Side-chain changes in a minibinder against a Paraglaciecola DUF6166 protein

The target is a DUF6166 domain-containing protein from Paraglaciecola.

Target sequence: MKILLRKVEGANVALVKQDELSIPEILPTRYDLFQYRGGFSWGYKGSGVKNLGYAIAARMLEDEADISVTAMNLVENILSNLDGEREHTLSHATLKDAILQA

Starting binder, the first template: MSEEEKKEKLIEQAKEAIKLLKELEELVDDENSREQISIQIKILRSYLRNGGNPASIGLSEEDFRSLVGGVIKKAEEEIKQKRKEKEEEEEEN

Predicted structure:
């Protein structure tokens, strides 16, 4: 699984590919897990980056119990440290490492 | 098929995808579905406004082609389902 962070006409867009052969899909915002309507962000600590952390964590985990901890680990260990003005591709290995650093 | 013909076909598919997404937008009410439709239209419009260039949205041509095909298929299925549901509701009245 990899996460594609893209800039499209001034909007931040996140896509997910489950594997190299999979169709890219829109990564859905999880307003049910973290209620912030400002969309996705990266490159700082704030609610848009938490949105993205929860959306990624929810896609990675089947068990809801660990989603919030995983989301915060993603925010602290990778998402807030990215260049907020650039596109990124986050590999499964990178995401896994960020989760395990806690 | 030549590379020029493949690009022209993909441009036409992107236009078809937008048409289907606009039709689906008229049939759905939930905020998540409407947000996803809006993002998909934005991606497709950026591609078209840049002369059929998937790099404008940070995707390879292969990934973009897959995305467009998936959007068309899913939108057609969802439109059919939503129209069926609407017809059933009207028959109850």
């Amino acid at each position: 699984m990899k996460i594609l962070l893209r800039k499209v006409e001034g909007a931040n867009v996140a896509l997910v590919k489950q594997d190299e052969l999979s169709i890219p899909e829109i990564l859905p915002t999880r307003y049910d897990l973290f209620q912030y309507r400002g969309g996705f962000s990266w490159g700082y600590k704030g609610s848009g980056v938490k949105n993205l952390g929860y959306a990624i964590a929810a896609r990675m985990l089947e068990d809801e119990a660990d989603i919030s901890v995983t989301a915060m680990n993603l925010v602290e260990n990778i998402l807030s440290n990215l260049d907020g003005e650039r596109e990124h591709t986050l590999s499964h290995a990178t995401l896994k490492d960020a989760i395990l650093q806690a | 098929m030549s590379e020029e013909e493949k690009k022209e076909k993909l441009i036409e598919q992107a236009k078809e995808a937008i048409k289907l997404l606009k039709e689906l937008e008229e049939l759905v009410d939930d905020e998540n579905s409407r947000e996803q439709i809006s993002i998909q239209i934005k991606i497709l419009r950026s591609y078209l406004r840049n002369g059929g260039n998937p790099a404008s949205i940070g995707l390879s041509e292969e990934d973009f082609r897959s995305l467009v095909g998936g959007v068309i298929k899913k939108a057609e299925e969802e439109i059919k389902q939503k129209r069926k549901e609407k017809e059933e509701e009207e028959e109850e009245n």

All structures and binding outcomes here are computed, and none has been measured.

The first candidate makes the change G58->Q in a binder loop, where the glycine backbone hydrogen-bonds to target R6. The bottom line is poorer predicted binding, so the template stays. Q58 keeps that bond, lies against target R6, K7 and E87, and hydrogen-bonds to the K7 backbone. These gains do not explain the result, but the loop may need glycine's backbone freedom.

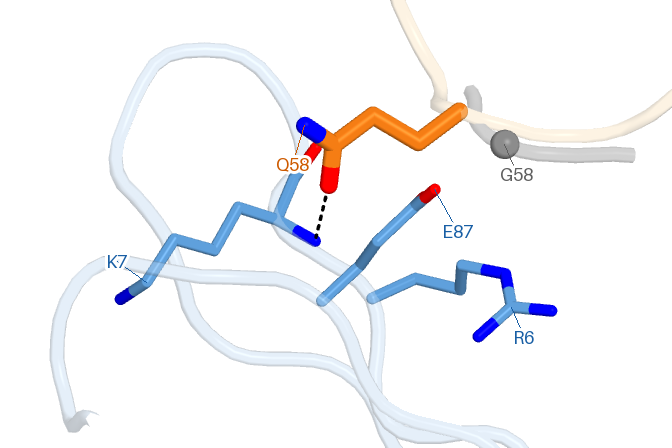
G58->Q beside target R6, K7 and E87, with the old side chain gray, the new one orange and target residues blue. The close-ups each come from a single predicted structure, whose polar contacts are dashed; the text counts only contacts that most of the models share.

Next, E35->Y is paired with S66->V. In binder helix 2, E35 rests on and hydrogen-bonds to target Y31, while S66 in helix 3 touches target I23. Predicted affinity stands below the template's. Y35 shifts to target T29 and G39, and V66 adds target P24. Losing the Y31 bond may be the cost, though neither change is isolated.

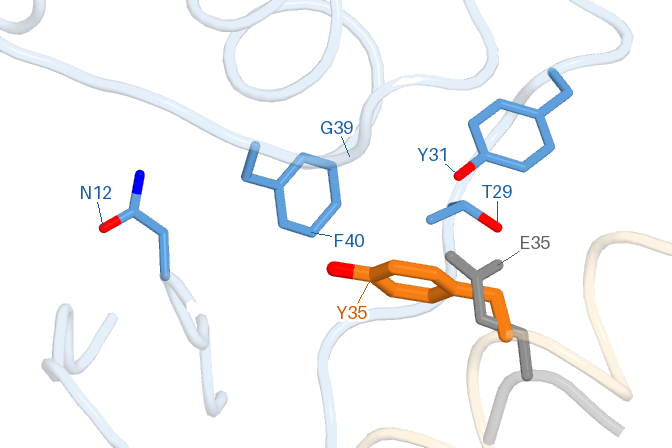
E35->Y with target T29, Y31 and G39.

R49->A and L59->V replace a helix 2 arginine that forms a salt bridge with target E9 and a loop leucine that contacts target L15. For modelled binding, the pair is very harmful. No reliable bound arrangement emerges. The missing charge, the shorter hydrophobic side chain or both could be responsible.

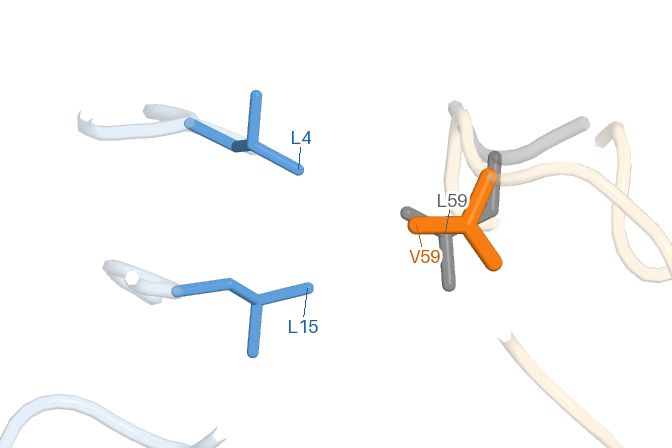
L59->V with target L4 and L15.

S46->R changes a small helix 2 residue lying against target E9. The bottom line is much poorer predicted binding, with no dependable placement of the binder. Arginine could in principle pair with the glutamate, but there may be too little room for it.

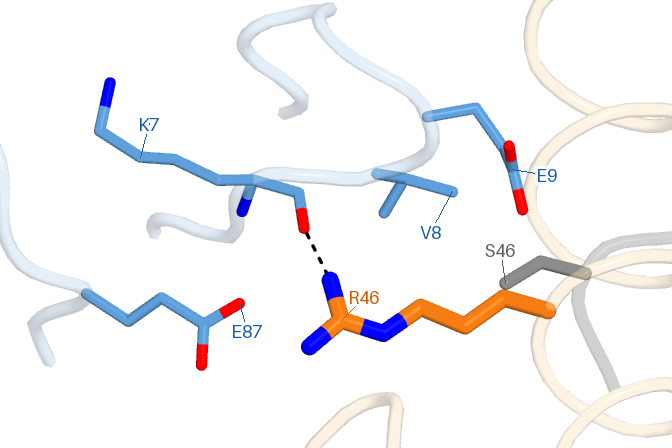
S46->R with target K7, V8, E9 and E87.

Another candidate combines E35->R, at the contact with target Y31, and D63->E. In binder helix 3, D63 touches target K17 and P24 and forms a salt bridge with the lysine. Expected affinity falls far below the template's. The complex is too uncertain to read, but R35 might repel target R37, and the longer E63 might fit the bridge poorly.

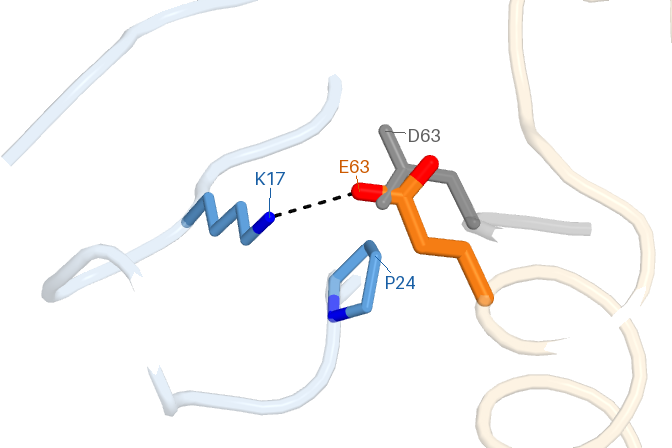
D63->E with target K17 and P24.

I43->M alters a helix 2 residue in contact with target V8. For predicted binding, the change makes little difference, and I43 stays. M43 reaches both V8 and L15 on the target's strands, but binder L59 loses L15, suggesting that one hydrophobic contact simply replaces another.

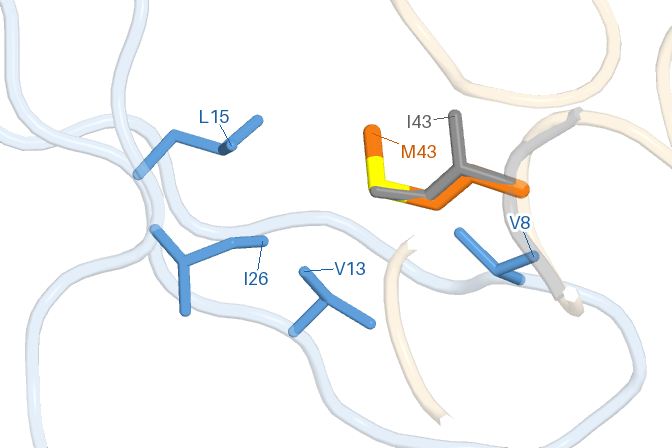
I43->M with target V8, V13, L15 and I26.

I57->Y changes a binder loop residue that also leans on target V8. The upshot is much poorer computed binding. No trustworthy complex is available to inspect, but a large ring with a hydroxyl may not fit where isoleucine meets valine.

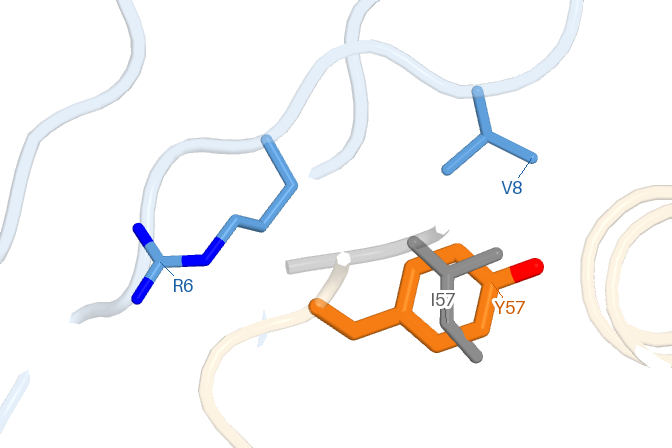
I57->Y with target R6 and V8.

S46->L returns to the binder serine beside target E9. Predicted affinity stands far below the template's, and the binder's position is again unresolved. Since leucine and arginine both fare badly here, size is a likelier cause than charge.

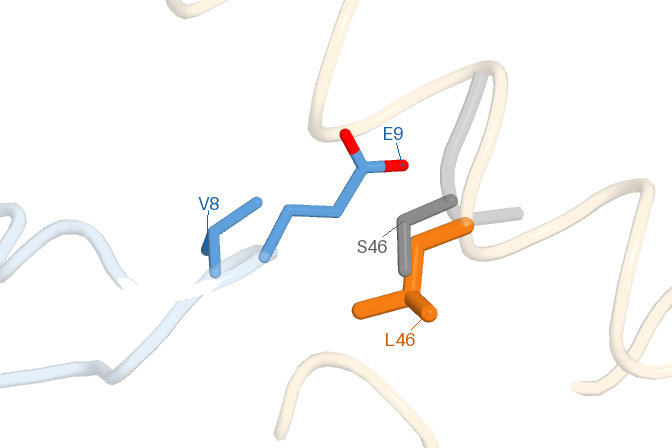
S46->L with target V8 and E9.

E35->K and D63->L replace the binder acids that engage target Y31 and K17, respectively. For modelled binding, the combination is harmful. K35 hydrogen-bonds to the backbone of target R37 instead of Y31, and L63 still touches target K17 and P24 but cannot form the salt bridge. New contacts from binder Q36 to target T29 and binder L67 to target P24 apparently do not compensate.

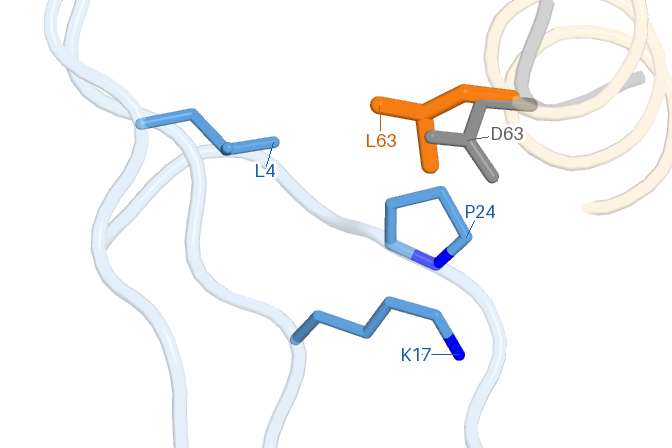
D63->L with target L4, K17 and P24.

E35->K is then tried alone, replacing the hydrogen-bond partner of target Y31. The bottom line is poorer predicted binding. K35 only grazes target R37. This change is thus unfavorable by itself, probably because it gives up Y31 and brings a positive charge near an arginine.

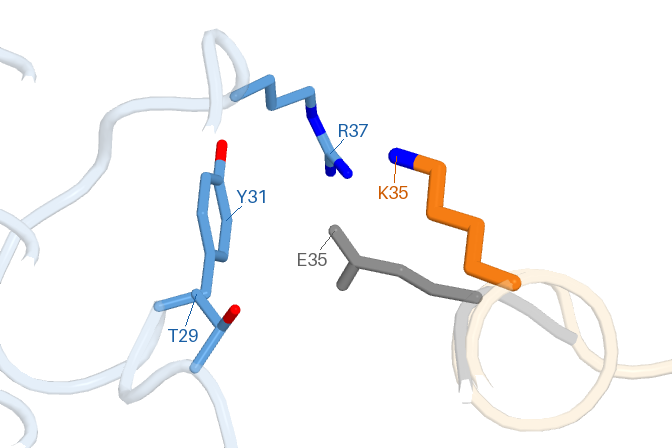
E35->K with target T29, Y31 and R37.

N32->D adds a charge to helix 2, where the asparagine only brushes target T29 and Y31. Expected affinity is about level with the template's, and N32 stays. Binder D32 and E35 both form salt bridges with target R37, and binder I43 gains target I26, while binder K42 loses target V8. The bridges may add little because pairing charges costs them some hydration.

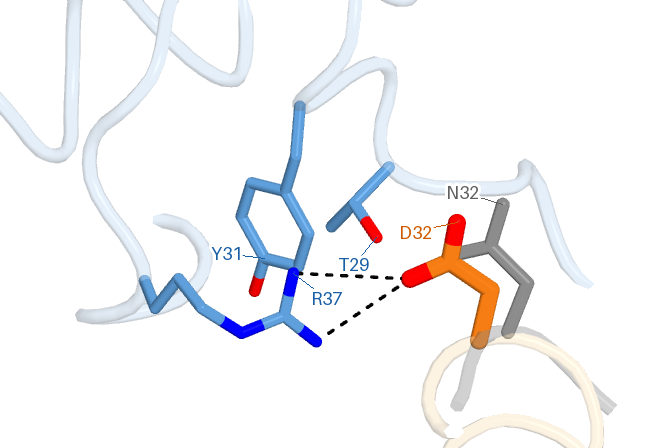
N32->D with target T29, Y31 and R37.

R45->Q comes with L59->F. Binder R45 has a marginal contact with target E9, and binder L59 sits against target L15. For predicted binding, the pair is detrimental. Q45 has no lasting contact, F59 keeps L15, and binder D63 loses its packing against target K17, although other contacts appear. The ring may disturb its neighbors, but losing a positive charge near E9 could also matter.

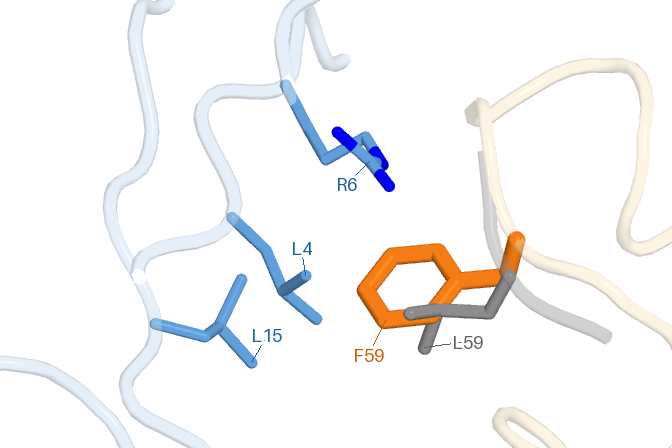
L59->F with target L4, R6 and L15.

E35->Q and S66->V alter the binder's contacts with target Y31 and I23. The net result is much poorer modelled binding, with no credible docked structure. Glutamine keeps glutamate's shape without its charge, hinting that the charge matters, though the valine may share responsibility.

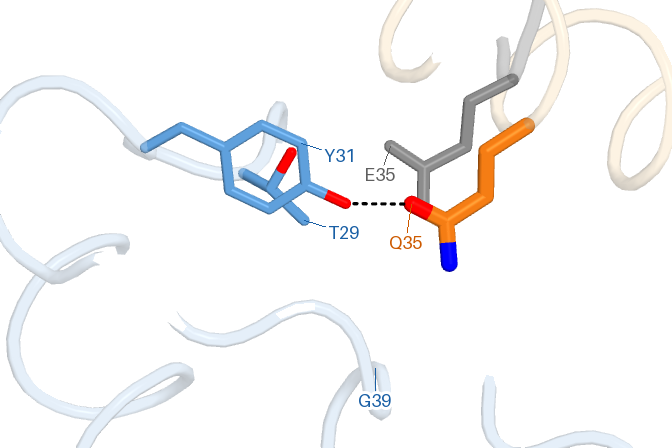
E35->Q with target T29, Y31 and G39.

E35->L puts a hydrophobic residue in place of the glutamate bonded to target Y31. Computed affinity stands below the template's. L35 rests on target T29, to which binder N32 now hydrogen-bonds. Every candidate replacing E35 loses ground, consistent with a need for a carboxylate that accepts the tyrosine's hydrogen bond.

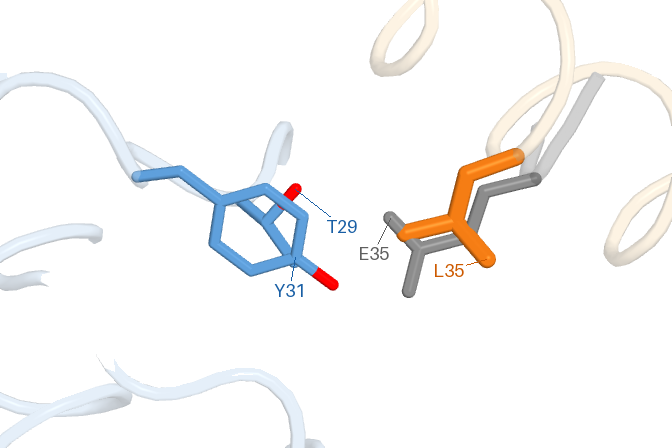
E35->L with target T29 and Y31.

K42->L changes a helix 2 lysine lying across target V8 and A11. For predicted binding, the change is beneficial, and this candidate becomes the template. L42 contacts target V8 and E9. Leucine probably covers the valine's nonpolar surface better than a flexible, charged lysine does.

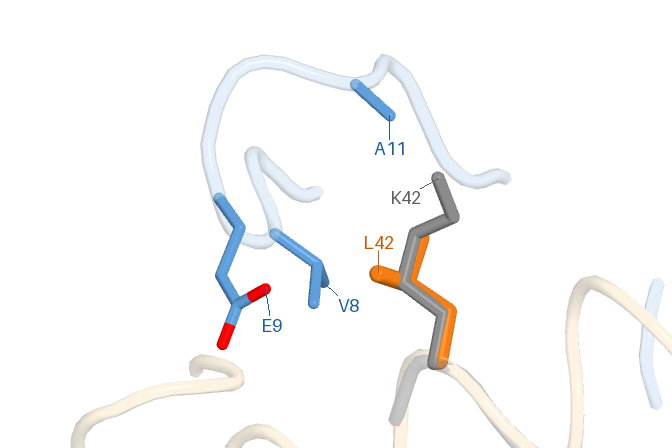
K42->L with target V8, E9 and A11.

On the L42 template, E31->P is combined with N32->S. Binder E31 forms a salt bridge with target R37, and binder N32 skims target Y31. The bottom line is essentially unchanged predicted binding, and neither change is kept. P31 and S32 make only faint contact with target R37 and T29, respectively, so the bridge appears dispensable.

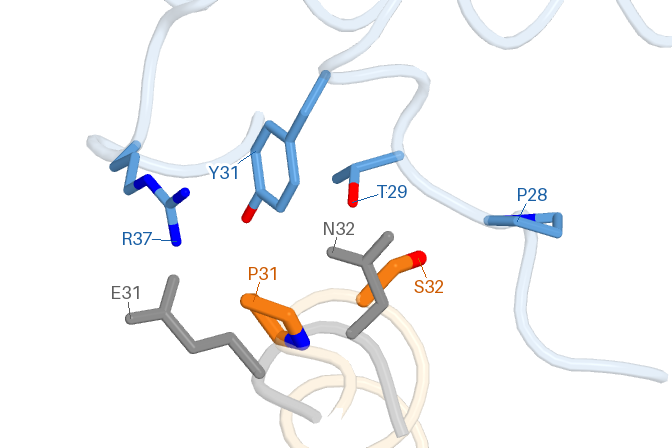
E31->P and N32->S with target P28, T29, Y31 and R37.

R45->N and G58->D change the binder arginine at the fringe of target E9 and the glycine bonded to target R6. Expected affinity stands below the template's. N45 holds no stable contact, while D58 forms a salt bridge with R6 but lies near the like charge of target E87. Repulsion may contribute, as may losing R45, and a loop that prefers glycine would also fit the G58->Q result.

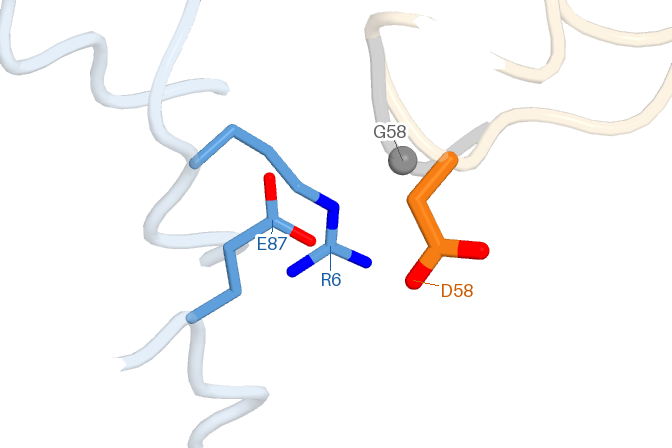
G58->D with target R6 and E87.

Q40->S and S66->M change binder residues that touch target I26 and I23, respectively. For modelled binding, the pair is beneficial, and both changes enter the template. S40 nearly lets go of I26, while M66 spreads over target S22, I23 and P24. Methionine's long, flexible side chain plausibly suits this largely nonpolar stretch of loop better than serine or valine, but neither change is tested alone.

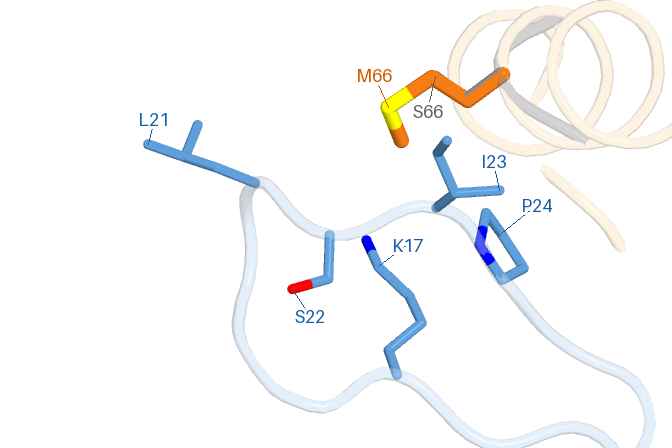
S66->M with target S22, I23 and P24.

The best design carries Q40->S, K42->L and S66->M. It is predicted to bind far better than the start, with a confidently modelled interface.

Final sequence: MSEEEKKEKLIEQAKEAIKLLKELEELVDDENSREQISISILILRSYLRNGGNPASIGLSEEDFRMLVGGVIKKAEEEIKQKRKEKEEEEEEN

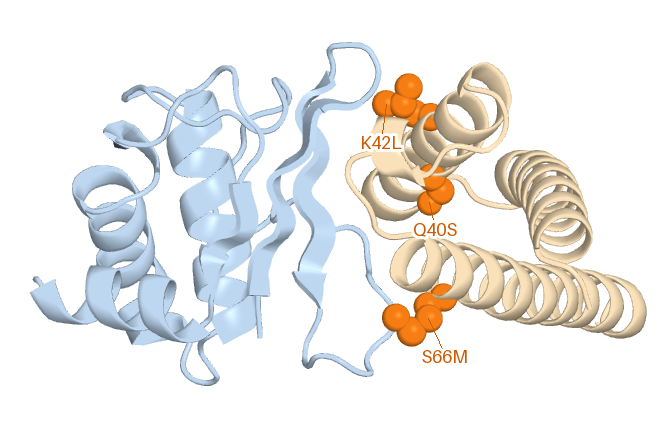
The final complex, with the target pale blue, the binder pale orange and side chains that differ from the start as orange spheres.

The predictions favor a binder that covers the target's nonpolar patches with aliphatic side chains: I39 on target V13 and I26, L42 and I57 on target V8, and L59 on target L15. They also favor a flexible methionine at binder position 66, over target S22 to P24, together with a small serine at 40. The favored polar contacts are binder E35 hydrogen-bonding to target T29 and Y31, and the backbone of binder G58 bonding to target R6. The salt bridges from binder R49 to target E9 and binder D63 to target K17 look worth keeping, though both are altered only in paired changes.

The predictions disfavor replacing binder E35 or G58, adding bulk at 46, or putting tyrosine at 57. Less certainly, they disfavor valine or phenylalanine at 59 and valine at 66. Binder positions 31, 32 and 43 tolerate the changes tried, and extra salt bridges to target R37 bring no clear predicted gain.